Side-chain replacements in a nanobody against a Methylobacterium PilZ domain protein

Target, a PilZ domain-containing protein from Methylobacterium: MNERRIDERRRKDEAGLIAIDEHTTLPCIIYDISASGVRLILPETALVPDTFILHSACIEGIEVCRVVWRSDETIGATFSRTAA

Starting nanobody (VHH): QVQLVESGGGLVQTGGSLRLSCAASGRTLLLYSMGWFRQAPGKEREFVSSIGPIDDETFYANSVKGRFTISRDNAKNTVYLQMNSLKAEDTAVYYCAAHYSLNSNFENLPGKAYWGQGTQVTVSS

In silico complex, binder last:
Amino acid sequence: MNERRIDERRRKDEAGLIAIDEHTTLPCIIYDISASGVRLILPETALVPDTFILHSACIEGIEVCRVVWRSDETIGATFSRTAA
Amino acid sequence: QVQLVESGGGLVQTGGSLRLSCAASGRTLLLYSMGWFRQAPGKEREFVSSIGPIDDETFYANSVKGRFTISRDNAKNTVYLQMNSLKAEDTAVYYCAAHYSLNSNFENLPGKAYWGQGTQVTVSS
Repeated sequence: MNERRIDERRRKDEAGLIAIDEHTTLPCIIYDISASGVRLILPETALVPDTFILHSACIEGIEVCRVVWRSDETIGATFSRTAA
Repeated sequence: QVQLVESGGGLVQTGGSLRLSCAASGRTLLLYSMGWFRQAPGKEREFVSSIGPIDDETFYANSVKGRFTISRDNAKNTVYLQMNSLKAEDTAVYYCAAHYSLNSNFENLPGKAYWGQGTQVTVSS
């Protein structure tokens, strides 16, 4: 008997919001997401600071994210979570 | 890079209607605030209408509320401005603009704004 598990990354294509500061929010597309991180698509990745807040309908609440890498239109980031 | 091309301008009588289109190439408009501005001869360019990314929240200058409707078709990568009940004071060159941010009022925005070449709208009395 074989069970298939969904891999650590799932394609989402969902809208997301990146909070730059208390007054500035940039839209993005969440390309995929896993337990540990996210890949985002946006036109101007240089505008996003190394640590940012991500908000989306597919993420309950908010996520504090840390940029791992960026290209012209893509950011790979990890979630900064505190263990309880 | 984003390139914007406006079309649909022309000559129309007072009370008439026109629909402007703004086709984008180079990048999808989904994440952009899109706007229409206009400039009459000898005047400064002024805001007409805008539509935000994602949830398509719309804004209008007081002079056009109730007469103009902005919309977008992301599948066609195109933004529209439906202009009804046109008045002589609507005569201007209309420009399409795009800006990457959630803020669709185009004020104090980070990053680069893109502009089209403009399309002439002339409303005769």

The site combines a target strand, T24 to I29, with the loop carrying L42, P43 and E44. Nearby are A15, L17, the helical L47 and an acidic loop pair, D72 and E73. At the start, the nanobody's L31 in CDR1 and Y100 in CDR3 each span strand and loop, while its R27 pairs with target E73. Numbering runs sequentially along each chain, without an antibody scheme.

All the structures and binding outcomes here are computed, and none has been measured. Each variant is made from, and compared with, the best design so far, called the incumbent.

1. The predicted effect of R27V on binding, judged against the starting design, is neutral. The nanobody's arginine lies against target P43 and E73 and forms a salt bridge with the latter, whereas the short, uncharged valine makes no lasting contact. That exposed charge pair seems to be worth little in this design, perhaps because water competes for both partners. The starting design remains the incumbent.

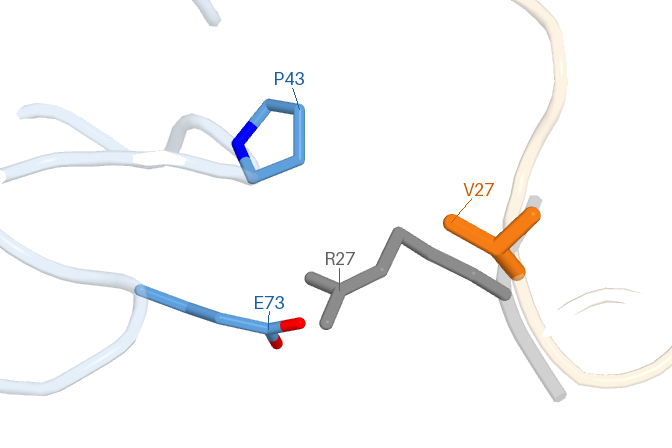
R27V near target P43 and E73, with the old side chain in gray, the new one in orange and target residues in blue. These views use one predicted model apiece and draw its polar contacts as dashes; some don't hold up in repeat predictions, and the text doesn't count them.

2. Predicted binding after L102V+G111I: improved. V102 gives up the leucine's contact with target L17, stays against T25 and P27, and adds a backbone-to-backbone hydrogen bond with T25. Where G111 only grazes target E44 and L47, isoleucine supplies a nonpolar side chain that rests on T24 and L47.

Elsewhere, binder R27 gains a salt bridge to target D72, and binder Y32 and Y114 hydrogen-bond to target E44, which loses its bond to the binder's K112 backbone. A closer fit along the strand and better cover for L47 could both help, but their shares cannot be separated. Both replacements are carried forward in the new incumbent.

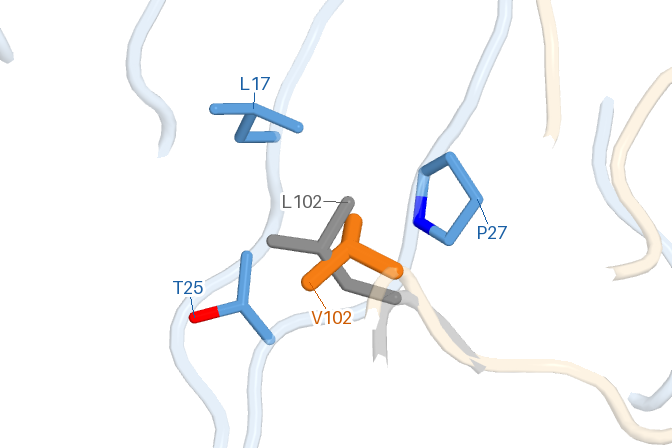
L102V with target L17, T25 and P27.

3. L30G appears inconsequential for binding in the prediction. The leucine only brushes target R10 and I29, and glycine has no persistent contact, while binder I54 picks up target L17 and P27. A side chain this peripheral apparently has little to lose. The incumbent keeps L30.

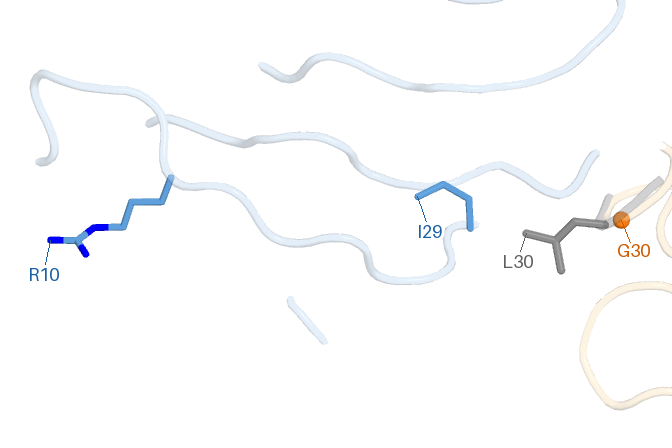
L30G with target R10 and I29.

4. R27L is a predicted loss for binding. In this incumbent the arginine rests on target P43 and bridges to both D72 and E73. Leucine keeps none of this, and the bond from binder Y32 to target E44 also disappears. The contrast with variant 1 suggests that arginine matters more once it engages both acids, although the replacement also differs. R27 stays.

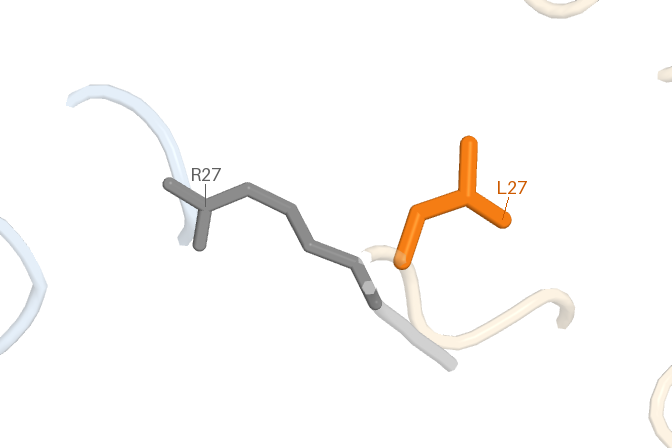
R27L, with the old binder laid onto the new pose and no target residue near enough to be drawn.

5. Think of L31V as a downgrade to modelled binding. Leucine lies across target P27, C28, I29, L42 and P43; the shorter valine misses L42, and the pose shifts. Binder T28 and L30 now meet target I29 and A15, respectively, but the R27 bridge to target D72, the Y32 bond to target E44 and the Y100 contact with target L42 are lost. Leucine's reach probably helps seat the neighboring residues, and it is retained.

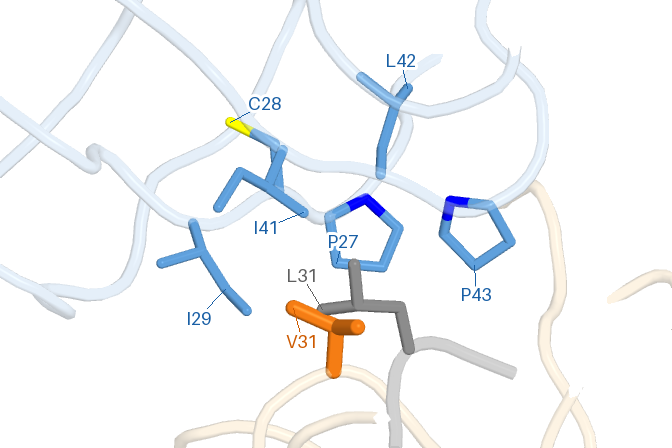
L31V with target P27, C28, I29, L42 and P43.

6. The predicted effect of R27E+I111V on binding is a large reduction. Glutamate removes the salt bridges to target D72 and E73 and puts a negative charge close to E73. Valine at 111 still touches target L47 but no longer T24, and binder Y32 and Y114 both let go of target E44. Charge repulsion is a likely contributor, though the smaller side chain at 111 may add to the cost. Neither replacement is kept.

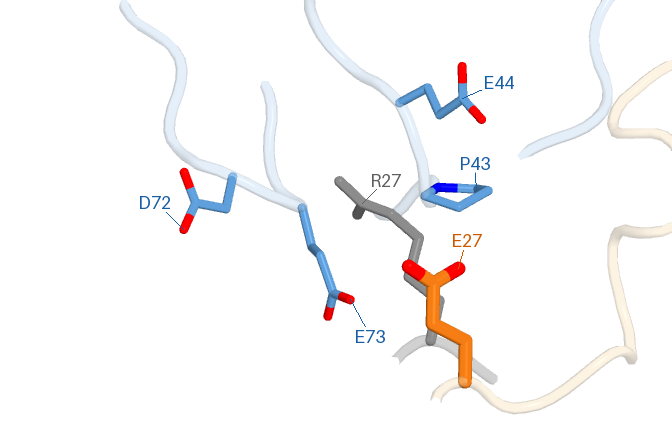
R27E with target P43, E44, D72 and E73.

7. Predicted binding after Y100M+P110V: sharply reduced. The tyrosine contacts target L26, P27, L42, P43, E44 and L47 and hydrogen-bonds to the P27 backbone. Methionine holds only L26, L42 and P43, with no hydrogen bond. At 110, proline's contact with target T24 gives way to valine's glancing contact with I20 and D21.

New links from binder N103 to the target H23 backbone and from binder I111 to target L26 do not compensate. Losing the ring is a plausible cause, but removing proline may also loosen CDR3. The incumbent stands.

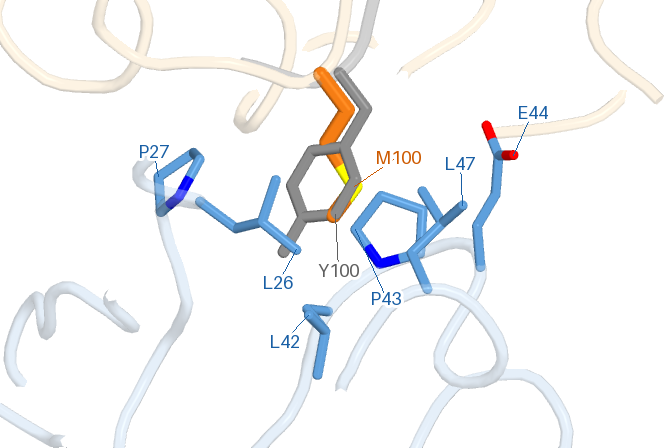
Y100M with target L26, P27, L42, P43, E44 and L47.

8. R27F+L31F appears detrimental to predicted binding. F31 keeps all the leucine's contacts and adds target I41, and binder I54 gains target P27. F27, however, has no stable partner, so both salt bridges go, along with the bond from binder Y32 to target E44. This resembles variant 4, so losing arginine could be explanation enough, leaving the merit of F31 unresolved. Neither is carried forward.

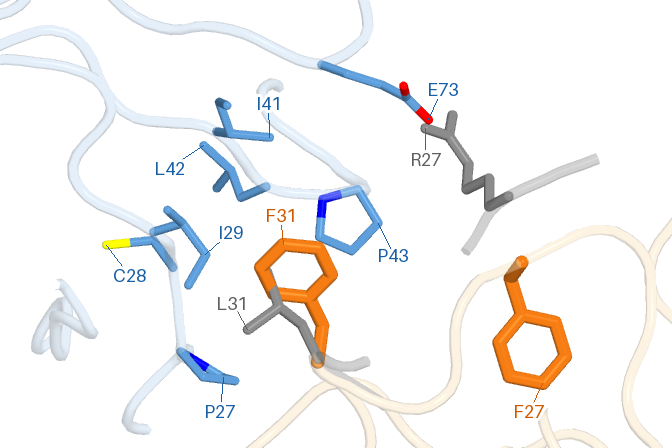
L31F and R27F with target P27, C28, I29, I41, L42, P43 and E73.

9. I54L+H99G is a loss for computed binding. Isoleucine in CDR2 sits against target A15, whereas leucine only skims A15 and P27. Position 99 has no regular target contact with either residue, so contacts say little about its part. Poorer packing at 54 or a floppier CDR3 with glycine could be responsible. The incumbent is unchanged.

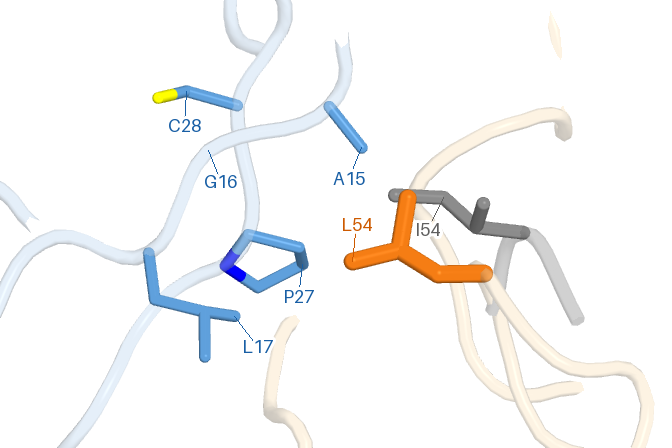
I54L with target A15, L17 and P27.

10. Think of S101N as an upgrade to predicted binding. Serine makes only marginal contact with target T25, L26 and P27. Asparagine hydrogen-bonds to the backbone of target H23 and T25 and rests on T24, although binder L31 loses target I29. The longer side chain, with an amide that can both donate and accept hydrogen bonds, seems well matched to the exposed backbone here. This variant becomes the incumbent.

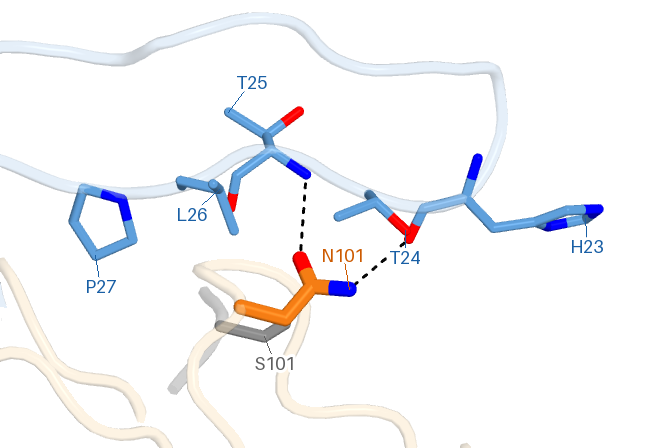
S101N with target H23, T24, T25, L26 and P27.

11. The effect of Y32N on modelled binding is a steep reduction. Tyrosine lays its ring on target P43 and hydrogen-bonds to E44, while asparagine engages neither. The bridge from binder R27 to target D72 and the bond from binder Y114 to target E44 also vanish, though binder L31 regains target I29. Polarity alone seems insufficient without the ring's surface and reach, so Y32 stays.

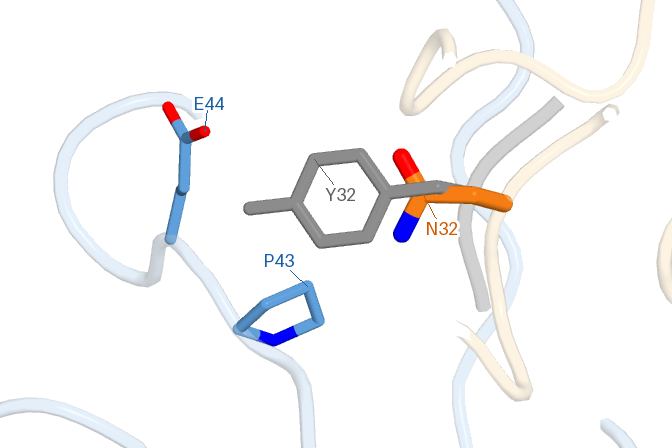
Y32N with target P43 and E44.

12. Predicted binding after N101G: greatly reduced. Glycine cannot make the amide's bonds to the target H23 and T25 backbone, and merely grazes T25 and P27. Binder L31 recovers target I29, but binder V102 loses its backbone bond to target T25, and binder Y32 and Y114 lose theirs to target E44. Asparagine probably holds this stretch of CDR3 in place, while glycine adds flexibility. N101 is retained.

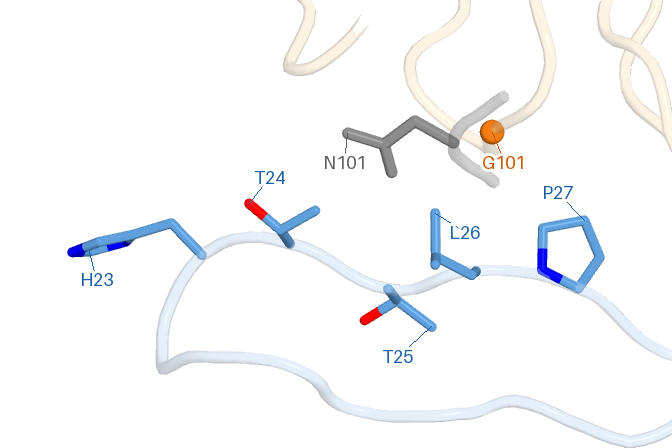
N101G with target H23, T24, T25 and P27.

13. R27K+I54V appears detrimental to binding in the model. Lysine keeps the positive charge, the contact with target P43 and the bridge to E73, and adds a hydrogen bond to the P43 backbone, but it misses D72. I54, which in this incumbent lies on target P27, becomes a valine that scarcely reaches A15 or P27. Binder L31 regains target I29. Arginine's broader charged group may suit two acids better, but the thinner packing at 54 could also explain the result. Neither replacement is adopted.

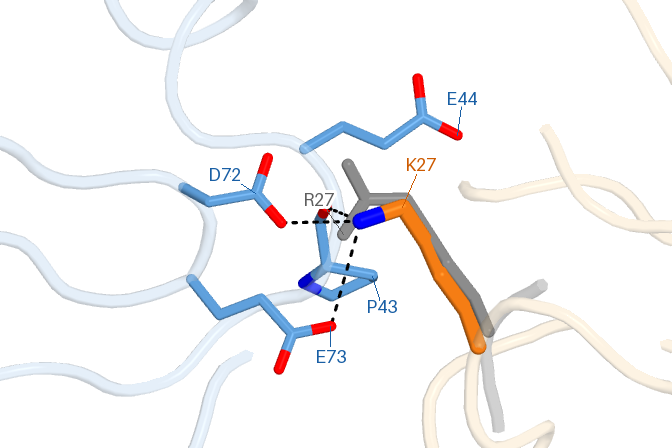
R27K with target P43, E44, D72 and E73.

14. L31I is a large predicted loss for binding. Isoleucine keeps target P27 and C28 and picks up I29, but leaves L42 and P43, and the pose moves. As with valine, binder T28 and L30 settle on target I29 and A15. Binder R27 loses target P43 and D72, and binder Y32 loses its bond to target E44. Since isoleucine and leucine are the same size, shape is the likely issue: both replacements that branch next to the backbone miss L42. The incumbent keeps leucine.

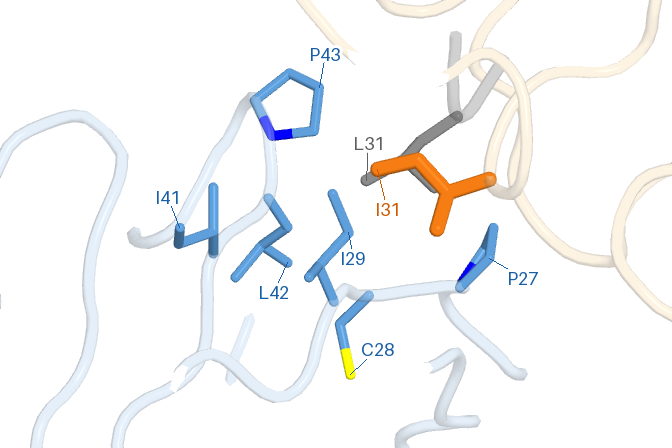
L31I with target P27, C28, I29, L42 and P43.

15. Think of Y100I as a major downgrade to predicted binding. Isoleucine touches target L26, P27 and P43 but gives up L42, E44, L47 and the hydrogen bond to the P27 backbone. Binder P53 also comes off target P27, while binder R27 gains contact with target E44. This lone replacement shows the tyrosine's importance more directly than variant 7, and suggests that a smaller nonpolar group cannot stand in for ring and hydroxyl. Y100 stays.

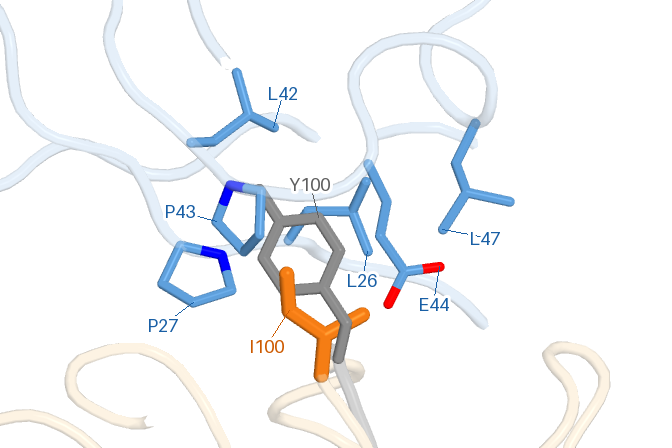
Y100I with target L26, P27, L42, P43, E44 and L47.

16. The predicted effect of Y100R+V102I on binding is a large reduction. In the incumbent, Y100 spans strand and loop, and V102 lies on target L17, T25 and P27 with its backbone bond to T25. The variant yields no reliable pose, so its contacts cannot be read. A charge among the target's leucines and prolines may be costly, but the bulkier residue at 102 cannot be ruled out. Neither is kept.

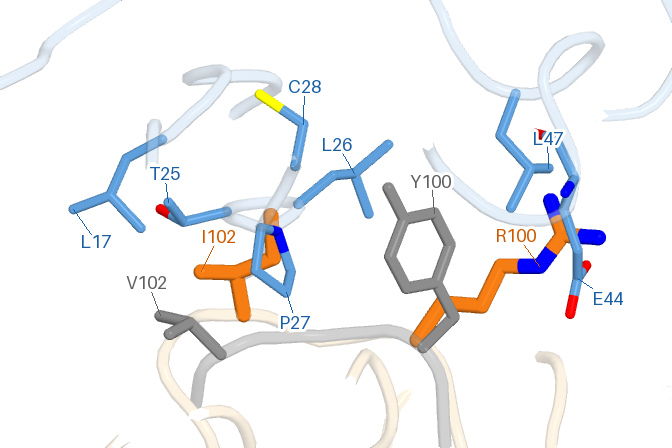
Y100R and V102I laid onto the earlier design's pose, with target L17, T25, L26, P27, E44 and L47.

17. Predicted binding after L109H: improved. Leucine has no consistent contact with the target. Histidine lies against target T24 and hydrogen-bonds to both T24 and the H23 backbone, and binder L31 regains target I29. The imidazole seems to put an idle position to work on the same polar stretch that binder N101 engages. This variant becomes the incumbent.

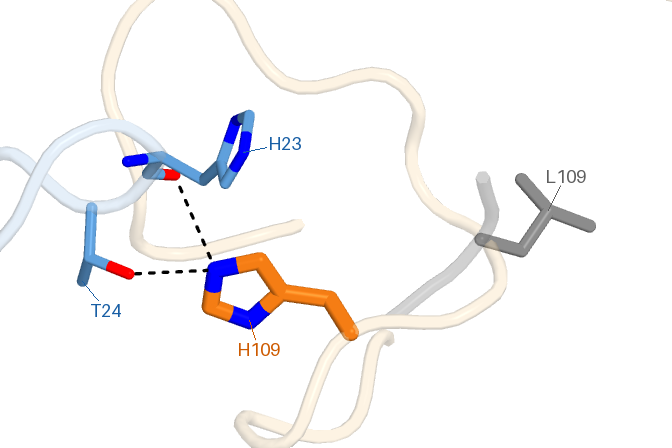
L109H with target H23 and T24, the old binder laid onto the new pose.

The best design overall carries S101N+L102V+L109H+G111I, all in CDR3. It is predicted to bind far better than the start, with a confidently modelled interface.

Final nanobody: QVQLVESGGGLVQTGGSLRLSCAASGRTLLLYSMGWFRQAPGKEREFVSSIGPIDDETFYANSVKGRFTISRDNAKNTVYLQMNSLKAEDTAVYYCAAHYNVNSNFENHPIKAYWGQGTQVTVSS

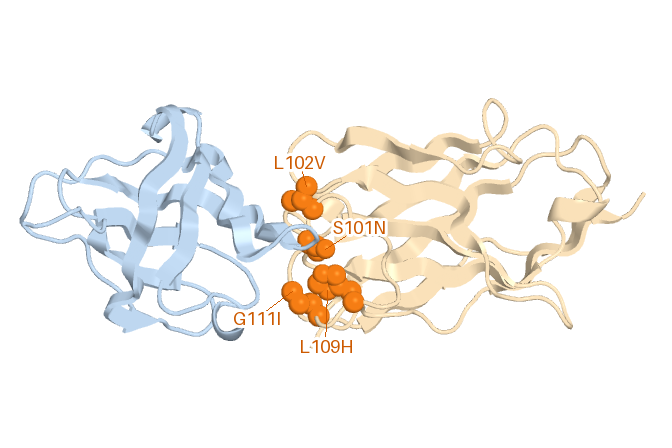
The whole final complex, with the target in pale blue, the binder in pale orange and the side chains that differ from the start as orange spheres.

Against this target, the predictions favor a nonpolar center bordered by well-placed polar groups. Binder Y100 and L31 carry the center, covering target P27, L42 and P43 with a hydrogen-bonding aromatic and a leucine that reaches from strand to loop. Target H23 to T25 suits hydrogen-bonding side chains, supplied by binder N101 and H109. The compact V102 and nonpolar I111 are favored as a pair, lying on the target strand and L47, respectively. On the acidic side, binder Y32 and Y114 bond to target E44, and binder R27 is favored when it reaches both D72 and E73.

The predictions argue against valine or isoleucine at binder position 31, replacing the tyrosines at 32 or 100, glycine at 101 and, less directly, negative charge at 27. Position 30 tolerates losing its side chain, while the preference for isoleucine at 54 rests only on paired replacements.